# Reading a nanobody interface on a TlpA family reductase

## The starting design

The target is a TlpA family protein disulfide reductase from Gammaproteobacteria, and the binder is a 121-residue nanobody.

Target sequence: MDEELTDIKAMKGQTIVINFWATWCPPCRREMTSLEKLYLETKDKDIVVLAVNIGEDIETVFSFINSIEPSPTFPILFDTDALIMEQWNVIGLPTTYVVNPRGMIAYKAIGGREFNHPDILEKVINLKKN

Starting nanobody: QVQLVESGGGLVQAGGSLRLSCAASGYTDSILEVGWFRQAPGKEREGVAAMNLLFDSTLYADSVKGRFTISRDKGKNTVYLQMDSLKPEDTATYYCAATTYGRGGFFFHHWGQGTQVTVSS

A model of the two together, with the target as the first chain:
Amino acid sequence: MDEELTDIKAMKGQTIVINFWATWCPPCRREMTSLEKLYLETKDKDIVVLAVNIGEDIETVFSFINSIEPSPTFPILFDTDALIMEQWNVIGLPTTYVVNPRGMIAYKAIGGREFNHPDILEKVINLKKN
Amino acid sequence: QVQLVESGGGLVQAGGSLRLSCAASGYTDSILEVGWFRQAPGKEREGVAAMNLLFDSTLYADSVKGRFTISRDKGKNTVYLQMDSLKPEDTATYYCAATTYGRGGFFFHHWGQGTQVTVSS
């Protein structure tokens, strides 16, 4: 586990699912529905889903999100210069981290996932009890 | 609820400068990201600059890089857009918008009312 170089601690007491993605990444696009389902099932449980877009500008991401139906409802953040990707040692997309309420990485997933699978939901939900 | 109020717009000659402010109120601890967008009459709204408050990073549209600077005042819950070397094509209504956690919608789902910037030749 590493200390964070960013102020992720501003969200302390919450479990954070951080997804790194890009509009050109087909498995990123394919997993978005399951990530949205995870978000919708956990948003009232002190669990936050964040999608960090890698290396794309505001116009590209905004246009893409407005062009898909249904649009994701979880927050999307920018990493245009790939500094966050570098800090988190993300080497492929999609990559998803689950950060526990103490700010420590508890799980890492490289490649696409079905995030609303009951096993994943249980693991994420149970982290806030620690 | 998060509420955003822009200020600082006006009329300025080409080559001049303006500083826009975006003051946030309400549940401001939930703000993850603040962006500036602009829309000229008859054109689509475009992203100008954004600041990722969670990861403390900034980003800019190519058309404004080197001329505009986004910054924040942590104590006042205010984000600024310093606009230097202004050109007539920067004329637009400028909006600030925020991404928050906890409520659904598209990213940048809280918007201010806008402030007009007019750059004369």

Both chains are numbered sequentially, not by an antibody scheme. All structures and binding effects here come from computation, not experiment.

The nanobody sits across the target's I76–D79 strand. CDR1 covers target M11, P75 and L77, while CDR2 reaches I8, I84 and W88. CDR3 stretches from target Q14 and V48 to the helix carrying V61 and F62, which framework F37 also touches. Each mutant is built on, and compared with, the current lead, the best design so far.

## Across the three CDR loops

Binder R103, in CDR3, only grazes target Y39. What is the expected effect of R103->L on binding?

Result: It is expected to diminish binding. The mutant has no reliable placement on the target. So light a contact does not explain the loss.

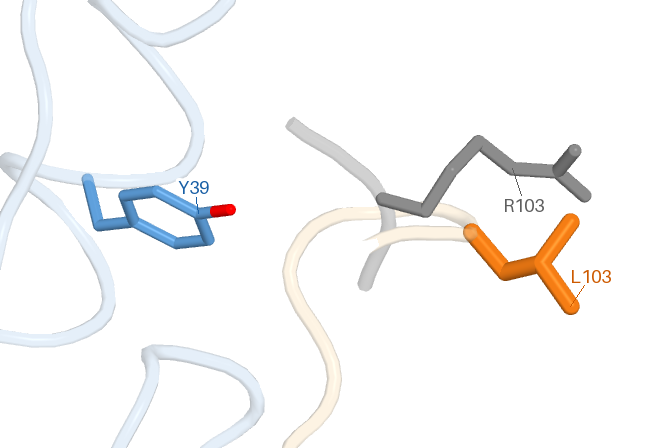
R103->L beside target Y39, with the old side chain gray, the new one orange and target residues blue. Only one of the repeated predictions is pictured each time, with dashes for its possible hydrogen bonds; the description keeps to bonds found in a majority of the models.

Binder L32, in CDR1, rests on target M11, P75 and L77. Should we worry that L32->G might harm binding?

Result: Yes, binding is predicted to worsen, and no dependable pose emerges. Glycine has no side chain, so it probably leaves this nonpolar patch uncovered.

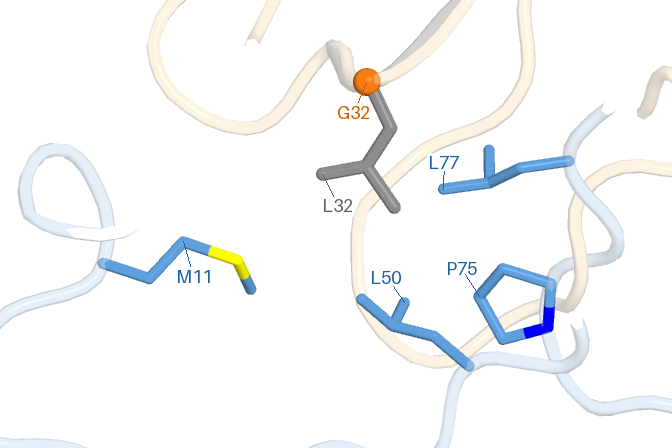
L32->G overlaid on the earlier pose, near target M11, L50, P75 and L77.

In CDR2, F55 contacts target I8, L77, I84 and W88, and L59 contacts target I58, F78 and T80. CDR3's G104 brushes target T73. Is F55->I + L59->F + G104->L a good or bad idea for binding?

Result: A bad idea, with binding predicted to drop and the pose uncertain. Losing the ring at 55 may matter, but any of the three substitutions could be responsible.

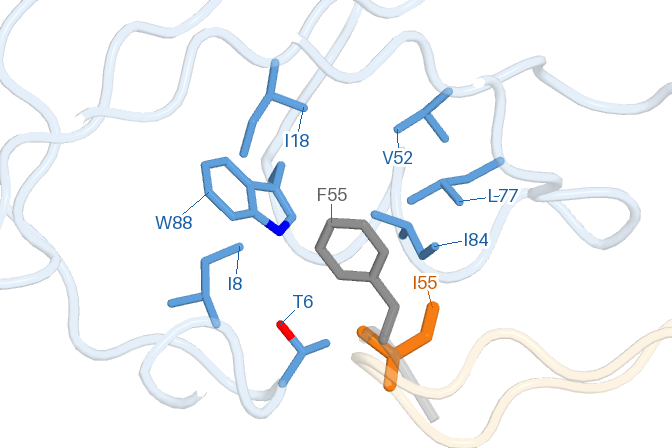
F55->I overlaid on the earlier pose, near target I8, L77, I84 and W88.

Binder L54, in CDR2, lies against target I8 and M11. Is the L54->D mutant likely to gain or lose affinity?

Result: It is predicted to lose affinity, and cannot be placed with confidence. Aspartate probably suits these neighbours poorly, since it gives up water without finding a polar partner.

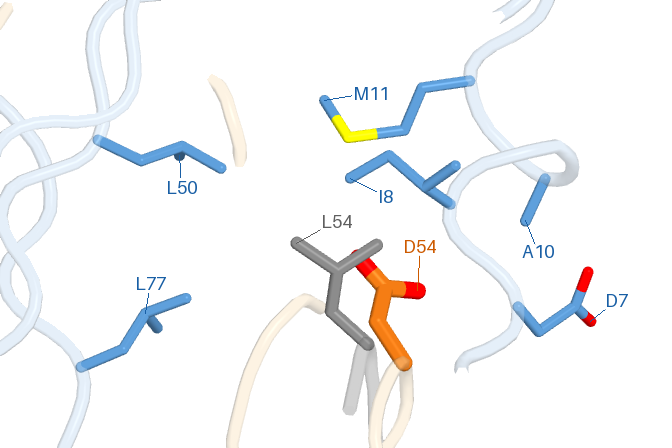
L54->D overlaid on the earlier pose, near target I8, M11, L50 and L77.

Binder F108, in CDR3, leans on target F78. Will the F108->V mutant bind worse?

Result: Yes, it is predicted to bind worse, with no trustworthy pose. Valine may be too short to replace an aromatic contact. The starting design remains the current lead.

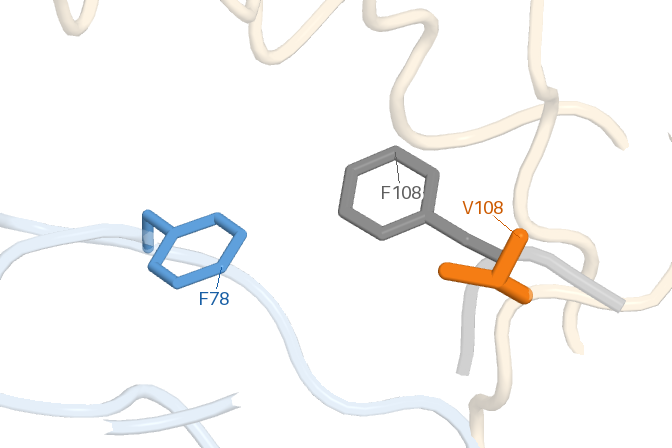
F108->V overlaid on the earlier pose, beside target F78.

## CDR2 and the neighbouring loops

Binder S57, in CDR2, makes only glancing contact with target F78 and I84. How is S57->M expected to affect binding?

Result: It is expected to enhance binding, and the mutant becomes the current lead. M57 settles on target L83 and I84, probably because its longer nonpolar side chain can reach that helix. The pose also shifts: binder L54 gains target L50, and F55 gains I18 and V52. Binder F37, L59 and T99 lose target F62, I58 and P75, respectively.

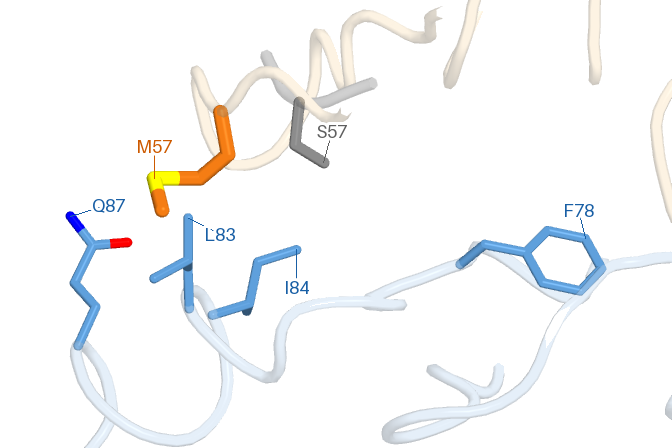
S57->M beside target F78, L83, I84 and Q87.

Binder L32 still covers target M11, P75 and L77, while CDR3's G102 skims target Y39. Is L32->R + G102->S cause for concern?

Result: Yes, predicted binding is far worse, and the pose is unreliable. A charge on this nonpolar patch is a plausible cause, though the serine could also disturb CDR3.

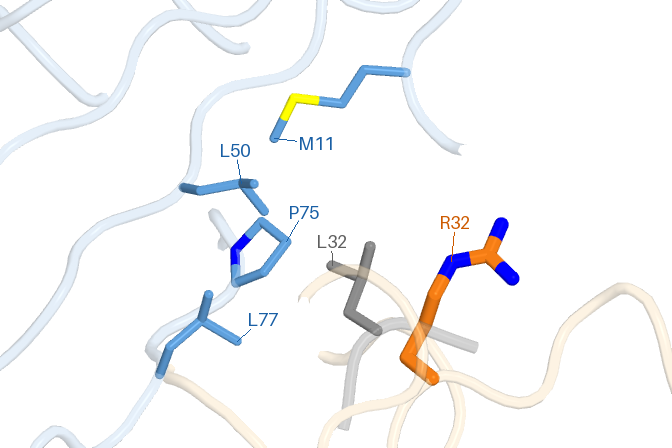
L32->R beside target M11, L50, P75 and L77.

Binder F55 now nestles among target I18, V52, L77, I84 and W88. Is F55->H a good or bad idea?

Result: A bad idea, as predicted binding falls sharply and no convincing pose remains. Histidine keeps a ring, but a smaller, polar one. This pocket seems to need hydrophobic bulk.

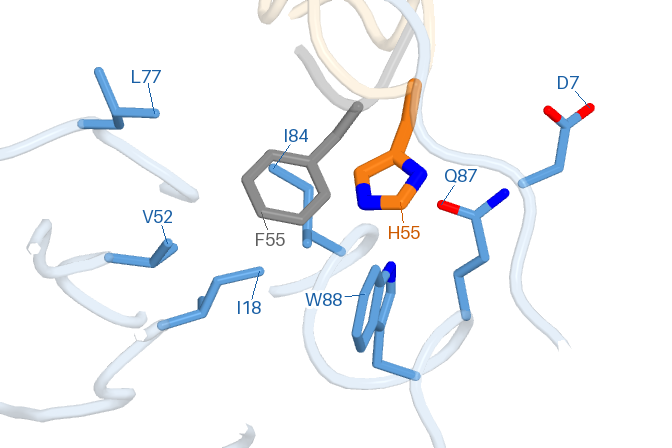
F55->H overlaid on the earlier pose, near target I18, V52, L77, I84 and W88.

F55 occupies that same pocket, and binder F108 touches target I58 and F78. Should F55->N + F108->Y gain or lose affinity?

Result: It is predicted to lose a great deal, and has no dependable placement. Given the histidine result, polar asparagine is the likelier cause, but the tyrosine's effect cannot be separated here.

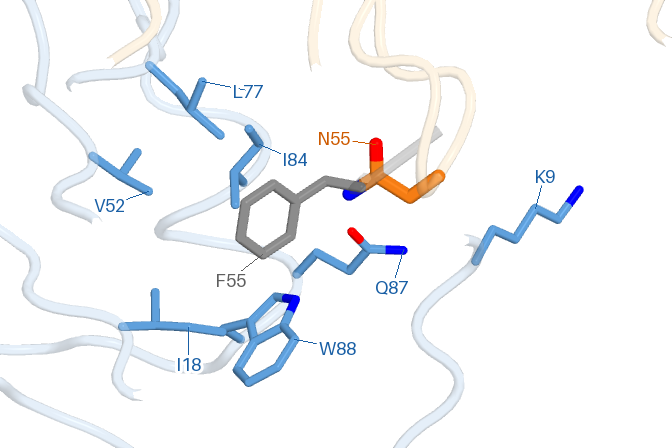
F55->N overlaid on the earlier pose, near target I18, V52, L77, I84 and W88.

## Along the target's I76–D79 strand

Binder L59 lies on target F78 and D79, and CDR3's F107 on target I58, V61, F62, I76 and F78. Will L59->Q + F107->M bind worse?

Result: No, it is predicted to bind far better, and takes over as the current lead. Q59 stays against target D79 and hydrogen-bonds to the backbone of F78, T80 and D81, which leucine's side chain cannot do. M107 keeps target V61, F62 and F78. Binder F106 gains target T73, while Y101 loses target Y39, V48 and its bond to the I47 backbone. The new hydrogen bonds may explain the gain, but neither substitution is tested alone.

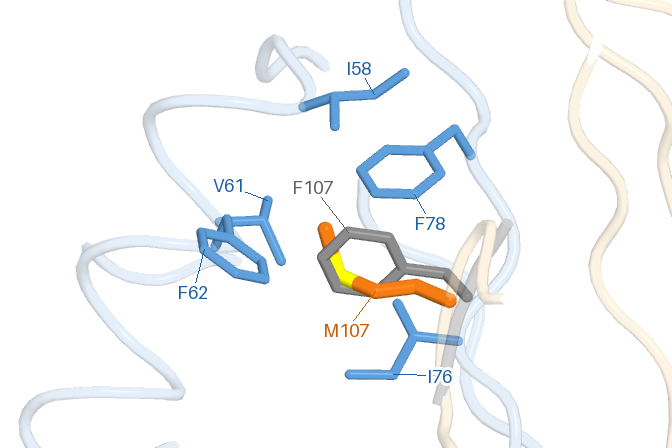
F107->M beside target I58, V61, F62, I76 and F78.

Binder F106, in CDR3, touches target I65, T73 and I76, and forms a backbone-to-backbone hydrogen bond with I76. What should F106->P do to binding?

Result: It is expected to enhance binding, and is carried forward. P106 gives up target I65 and T73 but keeps both the packing and the backbone bond at I76. Binder Y101 regains its lost contacts. Proline may hold CDR3 in a shape that suits the strand.

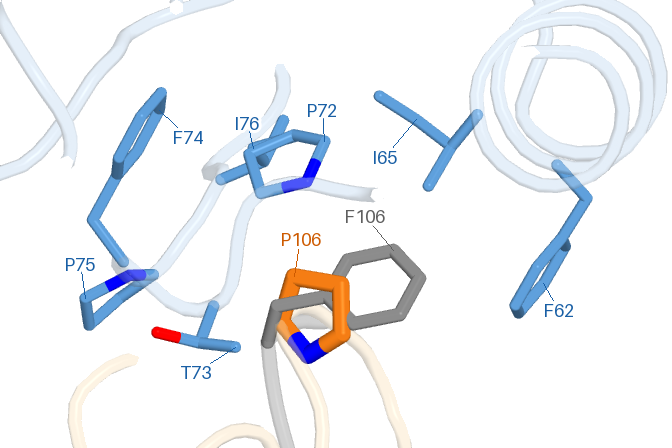
F106->P beside target I65, T73, P75 and I76.

Binder L54 contacts target M11, L50 and L77, and F108 contacts I58 and F78. CDR3's H109 has no lasting target contact. Should we worry about L54->V + F108->Y + H109->Y?

Result: No, binding is predicted to improve, and all three enter the current lead. V54 keeps leucine's partners and adds target I8, Y108 keeps phenylalanine's, and Y109 still makes no stable contact. Binder M107 gains target I76, while F55 loses L77. Valine may fit more neatly while staying nonpolar, but no single substitution can be credited. Tyrosine appears tolerable at 108, which points further to asparagine in the earlier F55->N + F108->Y loss.

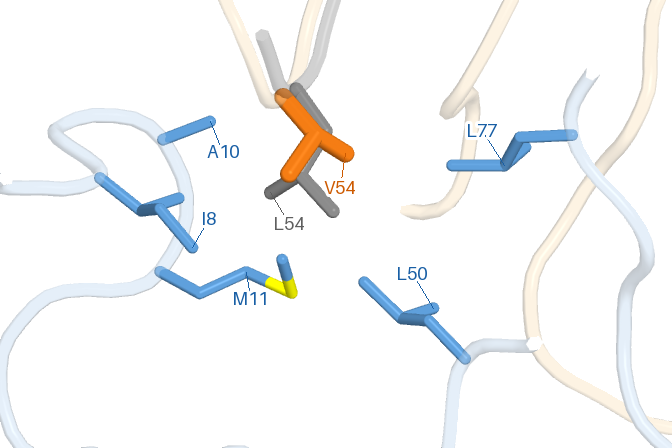
L54->V beside target I8, M11, L50 and L77.

## The target surface around L50 and L77

Binder Y101, in CDR3, packs against target Y39, V48, L50 and P75 and hydrogen-bonds to the backbone of I47 and V49. Is Y101->P a good or bad idea?

Result: A bad idea, with a steep predicted drop in binding. P101 merely brushes target P75. It lacks tyrosine's reach and hydroxyl, which probably accounts for the lost packing and hydrogen bonds.

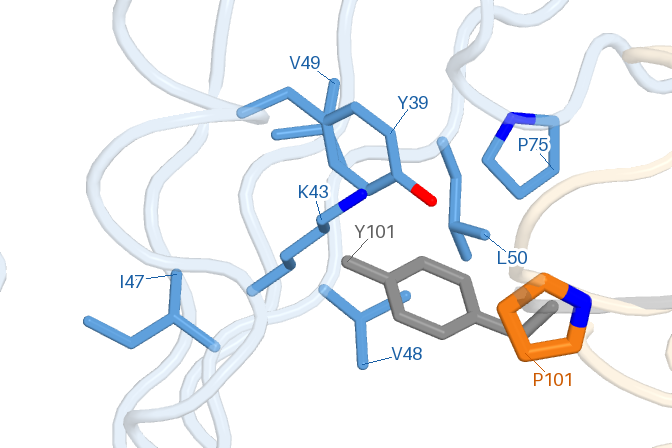
Y101->P beside target Y39, I47, V48, V49, L50 and P75.

Binder N52, in CDR2, now only skims target L77 and I84. Is N52->T likely to gain or lose affinity?

Result: Likely neither, as predicted affinity stays about the same, so the current lead is unchanged. T52 fits against target L77 and I84, and binder F55 regains L77 while V54 loses it. Contact may simply be redistributed among neighbours.

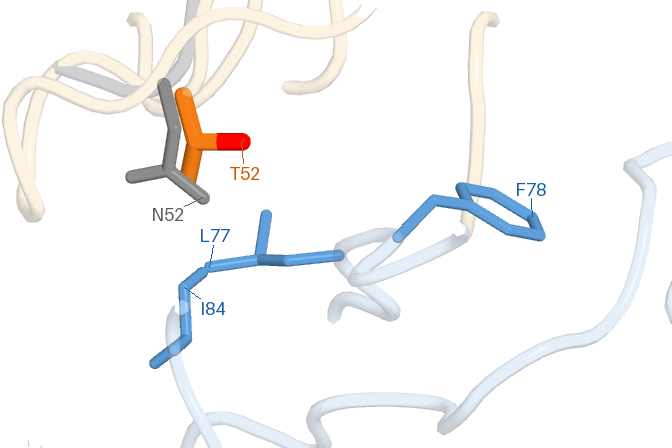
N52->T beside target L77, F78 and I84.

Binder Y101 holds the site around target V48, P106 touches and backbone-bonds to I76, and Y108 rests on I58 and F78. Will Y101->N + P106->Y + Y108->F bind worse?

Result: Yes, predicted binding is far worse. N101 retains only target V48. Y106 keeps the backbone bond but packs against target T73, F108 keeps the same partners, and binder E33 loses target L77. Shrinking 101 is the likeliest cause, though removing the proline may contribute.

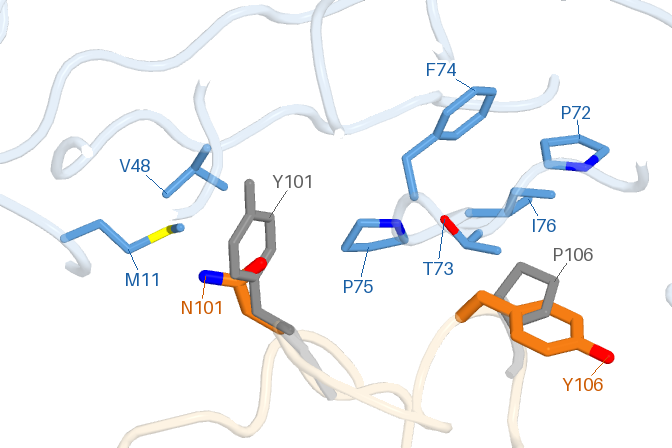
P106->Y and Y101->N beside target V48, T73, P75 and I76.

Binder E33, in CDR1, touches target L77 and hydrogen-bonds to the F78 backbone, while Y101 spans target Y39, V48, L50 and P75. What is the expected effect of E33->R + Y101->S?

Result: It is expected to diminish binding greatly, and no credible pose emerges. Serine is too small to fill tyrosine's site, and arginine may disrupt the backbone bond. Either could explain the loss.

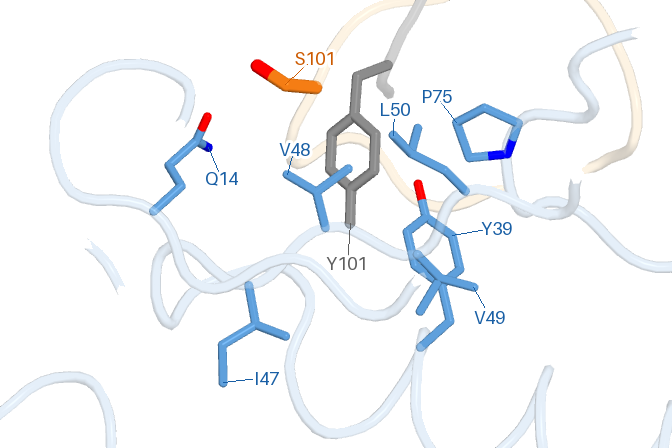
Y101->S beside target Y39, I47, V48, V49, L50 and P75.

## What this target wants from a binder

The best design carries L54->V + S57->M + L59->Q + F106->P + F107->M + F108->Y + H109->Y. It is predicted to bind far better than the starting design, with a confidently modelled interface.

Final nanobody: QVQLVESGGGLVQAGGSLRLSCAASGYTDSILEVGWFRQAPGKEREGVAAMNLVFDMTQYADSVKGRFTISRDKGKNTVYLQMDSLKPEDTATYYCAATTYGRGGPMYYHWGQGTQVTVSS

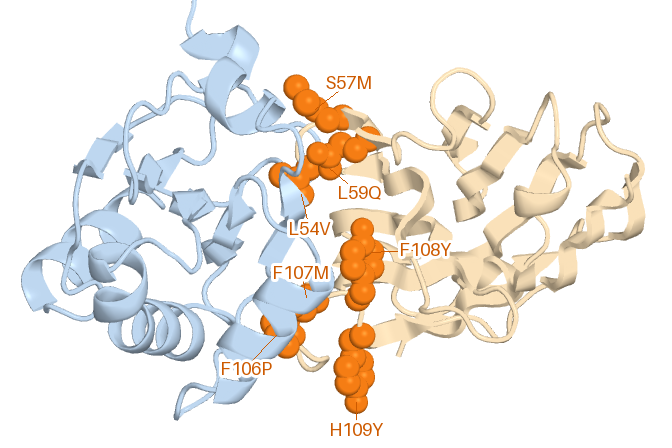
The whole final complex, with the target pale blue, the binder pale orange and side chains that differ from the start as orange spheres.

The predictions favor hydrophobic cover on the target's nonpolar patches. Binder F55 fills the pocket of target I18, V52, I84 and W88. Nonpolar side chains at binder 32 and 54 cover target L50 and L77, and methionine at 57 reaches the L83–Q87 helix. Binder M107 and an aromatic ring at 108 cover target I58 and F78.

They also favor polar groups that meet the target's backbone. Binder Y101 combines broad packing with bonds to target I47 and V49, E33 bonds to F78, and Q59 bonds to the F78–D81 stretch. Proline at binder 106 keeps the backbone bond to target I76. Support for Q59 and M107 is joint, as it is for V54, Y108 and Y109. Binder 52 accepts asparagine or threonine about equally.

The predictions argue against polar replacements for binder F55, aspartate at 54, and smaller side chains at 32, 101 or 108. Even a light contact is not necessarily free to change, as the predicted loss with R103->L shows.